Designing a minibinder against a DUF2442 domain-containing protein

The binder covered a surface of a bacterial DUF2442 domain-containing protein made up of an acidic strand, neighbouring strands and loops, helices bearing basic and aromatic side chains, and the N-terminal tail.

Target sequence: MQTTKPLTATGIRTSPAGLTIELENRAISIAWDSCSPRLIGATPEQRCEAALSPGGYGIHWPLLDEDLSIAWLAKQAAIN

Starting binder, 81 residues: SLRRYRLFLPSIGEPINNVVIEVRIDGEPARPVVMSVEGDTVVLRDLDGRLVASFPLSEYREAVERARREERQTVDVEVPQ

Here is the predicted structure of the unmutated complex.
Amino acid sequence: MQTTKPLTATGIRTSPAGLTIELENRAISIAWDSCSPRLIGATPEQRCEAALSPGGYGIHWPLLDEDLSIAWLAKQAAIN
Amino acid sequence: SLRRYRLFLPSIGEPINNVVIEVRIDGEPARPVVMSVEGDTVVLRDLDGRLVASFPLSEYREAVERARREERQTVDVEVPQ
């Protein structure tokens, strides 16, 4: 066991209701109220401008300077 | 004169050896690195094994505490240049 690779996303989508994360075999939907405090307080424009990182490990919101880990989000979704 | 390393971790806590994560250095696009702990130092190497960053484990732990206090989902380590 040399290196552990955490979960990565192949795509993301945003909507007024929340964030959808596309994984290889499934998708995860997370309401904005369940994201970070900065995203909870954000405007629709701030929430909507989001980009998946090149490796699919995280999401960046440039208007907020906020990043969330895909692995973390998936783990939080599994708990709920 | 500080450089910010924003770490995308699967969980916020003690570092995990030999895990691939991403790091955003200042405002640059995030890039993949392998995290390891070598003695009292957290080391980030790219996928070719080249050193990308290193910082004391104590600085990492302080950054984890700050992230938890501020309810952040990433860990920011700031390193003097």

All structures and outcomes described here were computed, and none was tested in the laboratory. Each mutant was made from the current lead, initially the starting binder, and compared with it.

The first mutant combined R6K and R72Y. Binder R6, on the first strand, formed salt bridges with target D65 and D67 and hydrogen-bonded to the D65 backbone, while binder loop residue R72 paired with target E66. Computed binding went down sharply. No reliable pose emerged, so neither replacement could be singled out.

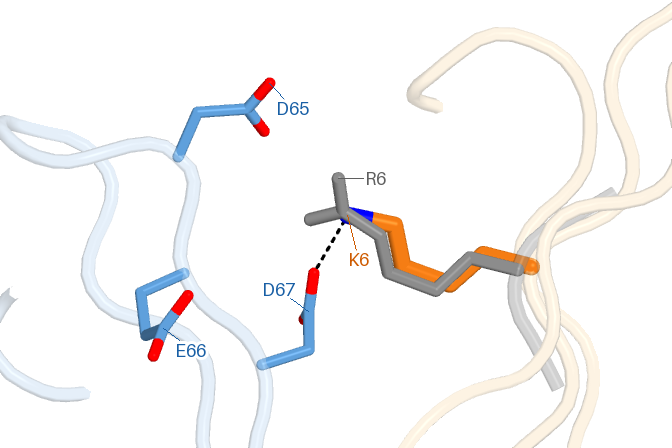
R6K near target D65 and D67, with the old side chain gray, the new one orange and target residues blue. Only one of the repeated predictions is pictured each time, with dashes for its possible hydrogen bonds; the text goes by what most predictions agree on, which may be fewer bonds.

R6L came with E22L, on the second strand, where the glutamate had hydrogen-bonded to target S53 and the G55 backbone and rested against Y57. A large fall in computed binding followed, and the binder's placement became uncertain. Leucine could supply neither residue's polar bonds, a plausible cause.

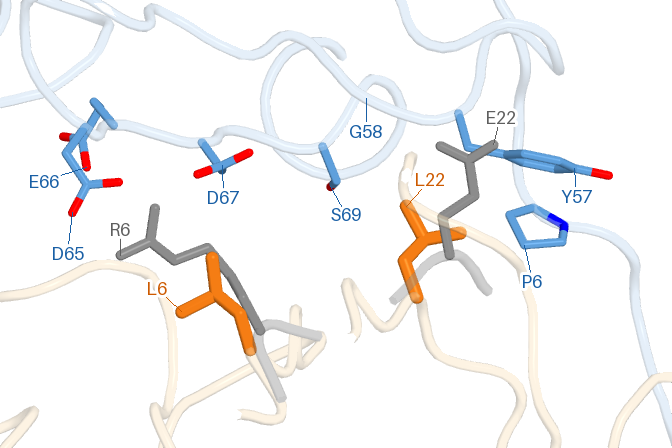
R6L and E22L near target Y57, D65 and D67.

P10E and S11D altered a binder loop that only grazed the target around K75. Computed binding went up. E10 lay against target A71 and K75, and D11 formed a salt bridge with K75, suggesting that an acidic loop suited this lysine. Both replacements entered the current lead.

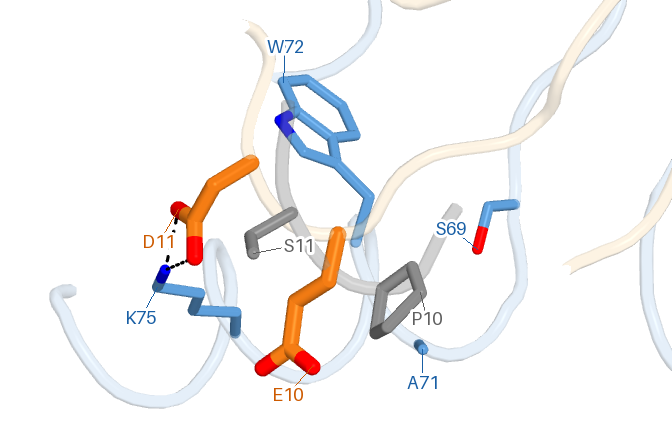
P10E and S11D near target A71 and K75.

Next came R24L and A30Y. Binder R24, on the second strand, had leaned on target H60 and paired with D67, while binder A30 brushed target S53 and P54. Computed binding dropped steeply. Y30 reached target S53 and D67, but L24 held no lasting contact, so the tyrosine apparently could not make up for the lost salt bridge.

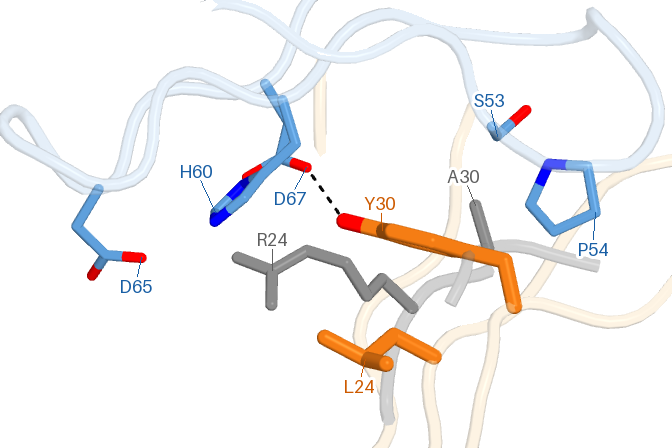
R24L and A30Y near target S53, H60 and D67.

R24H and R72T replaced the arginines paired with target D67 and E66, respectively. This mutant sent computed binding far down and gave no dependable pose. Removing positive charge opposite the acidic strand was a likely reason.

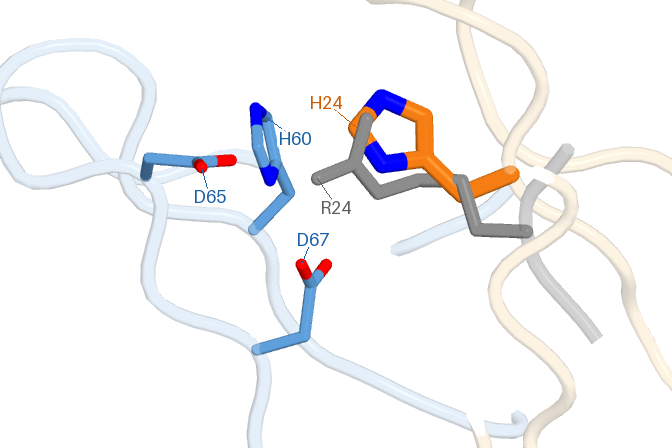
R24H near target H60, D65 and D67.

E10P removed the glutamate lying against target A71 and K75, and Q73E changed a loop glutamine resting on target L68 and W72. Computed binding went down. P10 made only glancing contact, and E73 kept its packing but put negative charge near target E66. Either could have been responsible.

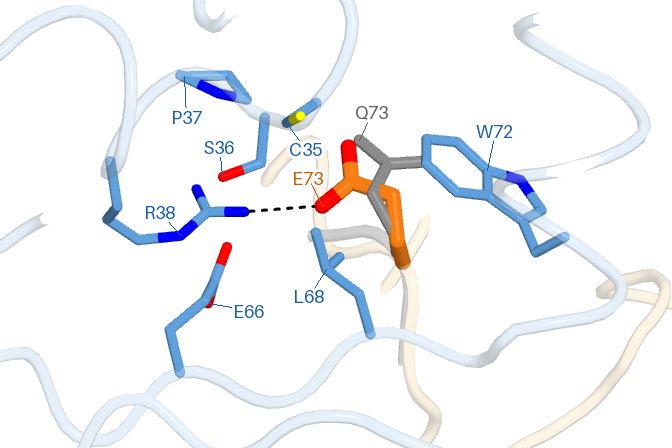
Q73E near target E66, L68 and W72.

R6K was then made alone, at the arginine spanning target D65 and D67. The fall in computed binding was large. Lysine kept both salt bridges but lost the hydrogen bond to the D65 backbone. Charge alone therefore seemed insufficient: arginine's broad guanidinium group can bond to partners that a single amino group cannot reach at once.

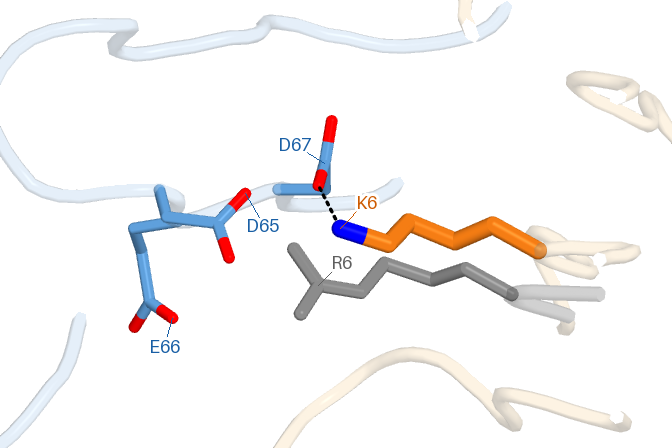
R6K beside target D65, E66 and D67.

E70L changed a helix residue whose backbone hydrogen-bonded to target R38. Computed binding stayed about level, and the current lead was retained. Leucine made the same bond, as expected of a contact that needed no side chain.

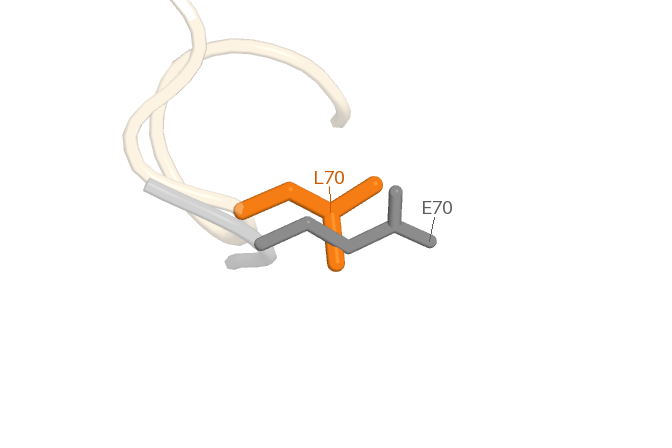
E70L, with no target residue near enough to be drawn.

R4L removed a first-strand salt bridge to target D65, and E22R reversed the charge of a residue lying on target Y57. Computed binding went down markedly. The binder shifted, with L4 disengaged and R22 scarcely reaching Y57. Either replacement might have unsettled the pose.

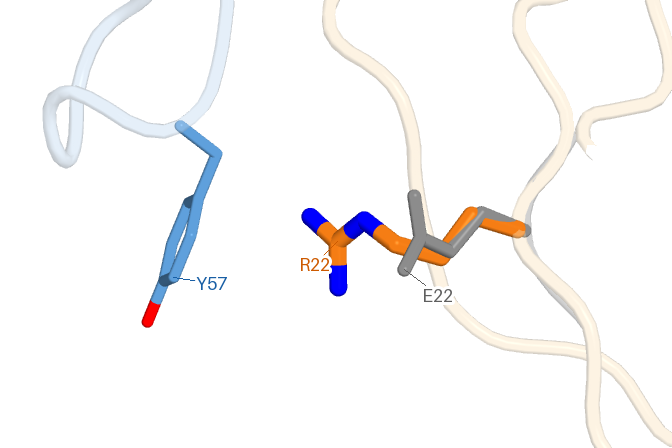
E22R near target Y57, with the old binder laid onto the new pose.

Another mutant joined E10P to Q73H, altering the residues that met target A71 and K75, and L68 and W72, respectively. Computed binding fell a long way. H73 kept its neighbours and added target S36, while P10 hardly touched the helix. The looser loop may have contributed, but the contacts did not explain the size of the loss.

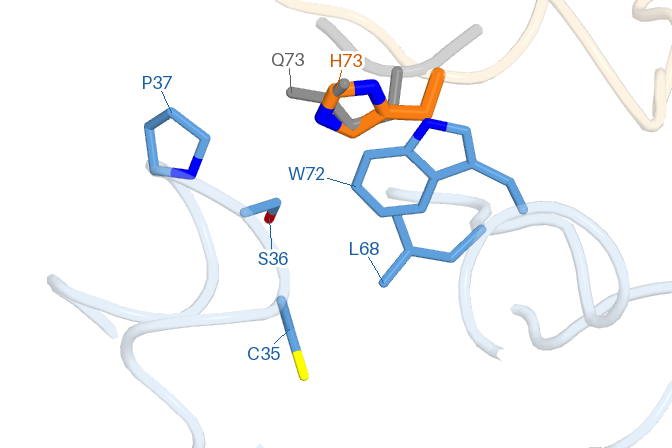
Q73H near target S36, L68 and W72.

E10P was also paired with S1G, at a terminal residue with no stable target contact. Down went computed binding. G1 remained free and P10 again lost its hold on target A71 and K75, making the proline the likelier cause.

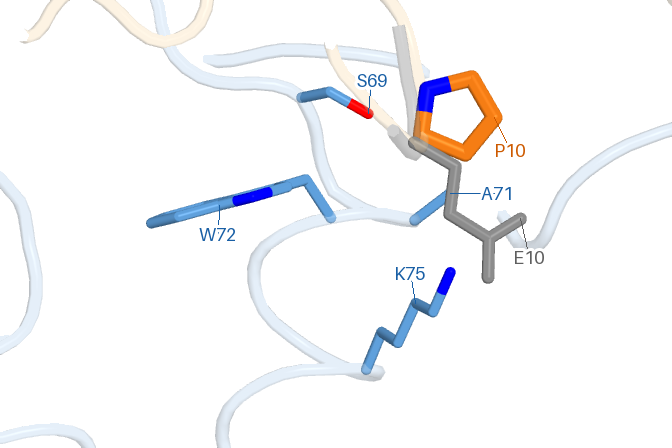
E10P near target A71, W72 and K75.

I12P changed a loop residue with no lasting target contact, and T74S trimmed one that rested on target D67. Computed binding rose, and both replacements were carried forward. P12 just reached target W72, S74 only brushed D67, and binder Q73 gained a hydrogen bond to the backbone of target S69. The loops may have settled more favorably, although neither replacement was tested alone.

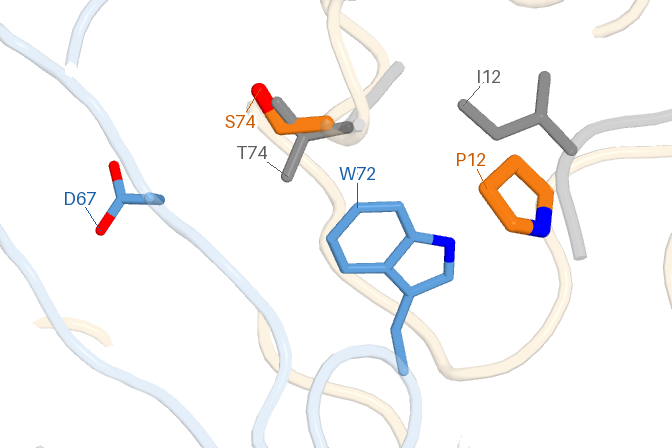
I12P and T74S near target W72 and D67.

In the new current lead, binder R24 hydrogen-bonded to target H60 as well as pairing with D67. With R24I, computed binding went down. Isoleucine touched D67, but nonpolar packing was presumably a poor substitute for those bonds.

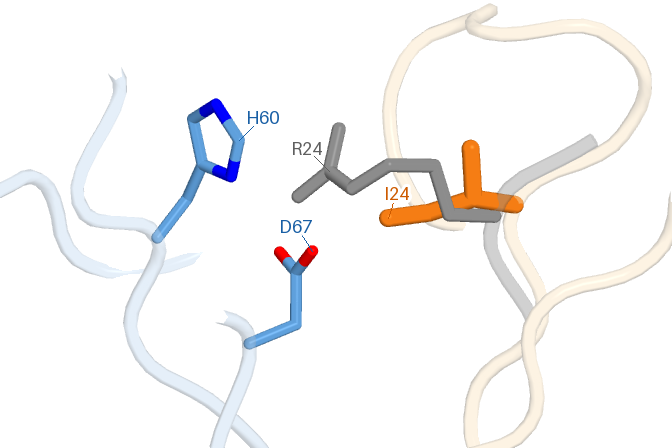
R24I near target H60 and D67.

R24W put an aromatic ring in place of the same link to target H60 and D67. Computed binding declined sharply. Tryptophan hydrogen-bonded to D67 but offered no salt bridge and left H60. Taken together, the variants suggested that this position needed arginine's reach and charge.

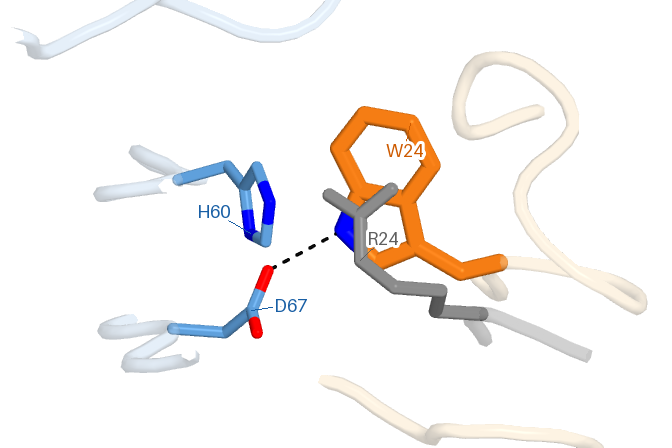
R24W near target H60 and D67.

E10D shortened the side chain against target A71 and K75, while R72V removed an arginine that engaged target R38, E66 and the D65 backbone. The result was a steep drop in computed binding. V72 lost touch with the target, and D10 merely took over the K75 salt bridge from binder D11. Losing the arginine probably mattered, though its share was not isolated.

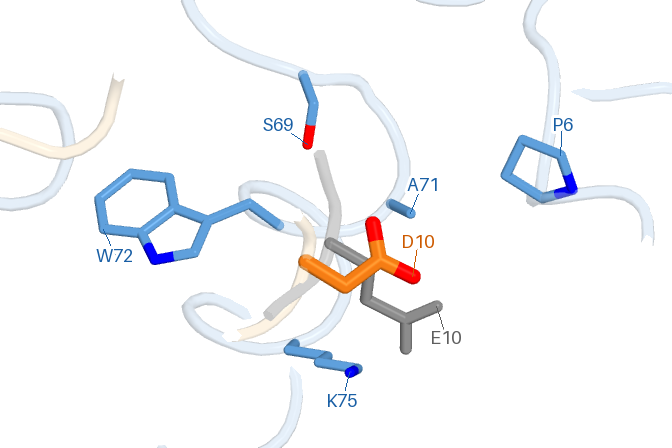
E10D near target A71, W72 and K75.

R6N shortened the residue bonded to target D65 and D67, and S74Y enlarged one that skimmed D67. Computed binding went far down, leaving no trustworthy pose. Asparagine's lack of charge and length fitted the other losses at position 6, although the bulky tyrosine could also have interfered.

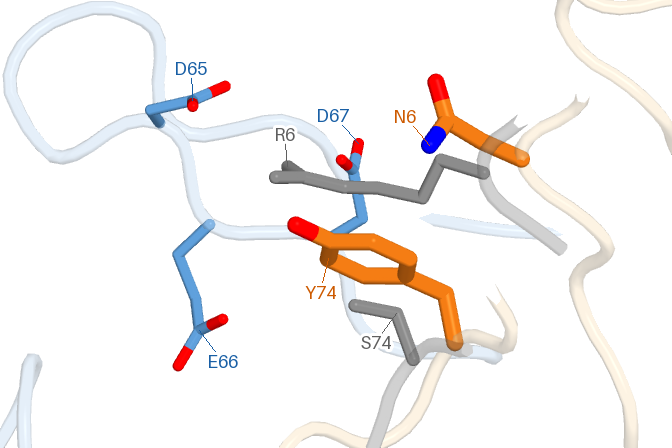
R6N and S74Y near target D65, E66 and D67.

R4M, made alone, replaced the other arginine paired with target D65. Computed binding fell heavily. M4 found no stable partner, the pose shifted, and binder R3 moved onto target D65 and D67 as binder R6 lost its bonds to D65. R4 thus seemed to help keep the first strand aligned.

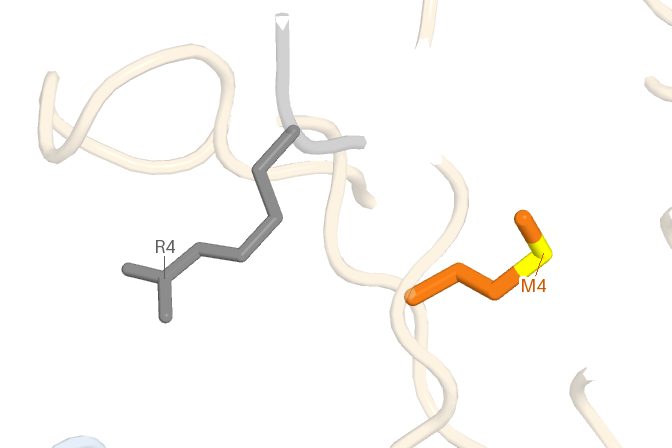
R4M, with the old binder laid onto the new pose and no target residue near enough to be drawn.

V19R replaced a second-strand valine nestled against target T4. This lowered computed binding. R19 made no steady contact, and the backbone hydrogen bond between binder N18 and target T4 disappeared. Valine, a good strand former, probably helped hold the binder's edge against the target's tail.

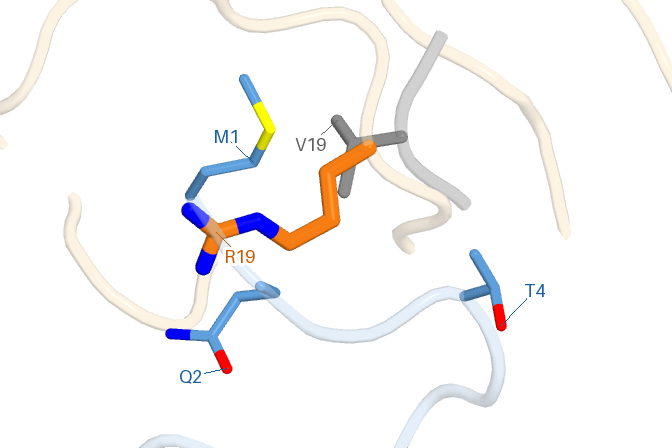
V19R near target M1, Q2 and T4.

A30S added a hydroxyl to the loop alanine that lightly touched target S53 and P54. Computed binding went up, and the replacement was kept. Serine only grazed S53, so the contacts did not account for the gain.

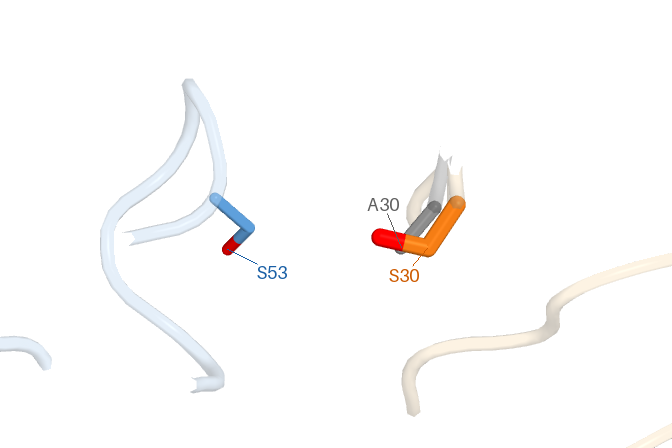
A30S near target S53.

That mutant was the best design overall. It carried P10E, S11D, I12P, A30S and T74S, its modelled interface was confident, and its computed binding stood far above that of the starting binder.

Final sequence: SLRRYRLFLEDPGEPINNVVIEVRIDGEPSRPVVMSVEGDTVVLRDLDGRLVASFPLSEYREAVERARREERQSVDVEVPQ

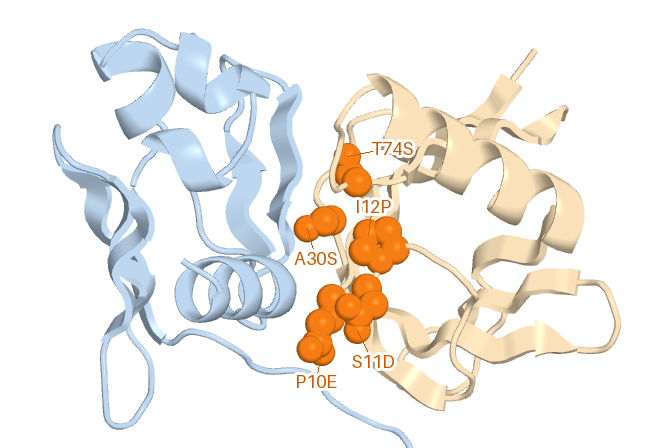
The final complex, with the target pale blue, the binder pale orange and side chains that differ from the start as orange spheres.

Above all, the predictions favored binder arginines facing the target's acidic strand: R6 at D65 and D67, R24 at D67 and H60, and, on evidence from paired replacements only, R72 at E66. Binder R4 also appeared worth keeping, although its salt bridge was not among the final contacts. Near target K75 the preferred charge was reversed, with acidic residues at binder positions 10 and 11.

Around these charges, the favored design set aromatic F8 against target G58, D67 and L68, neutral Q73 against target L68 and W72, and E22 against target S53 and Y57. Binder residues 18 to 20 formed backbone bonds with target T4, with valine preferred to arginine at 19. The predictions argued against exchanging interface arginines for uncharged residues, against even lysine at position 6, and, less directly, against restoring proline at position 10.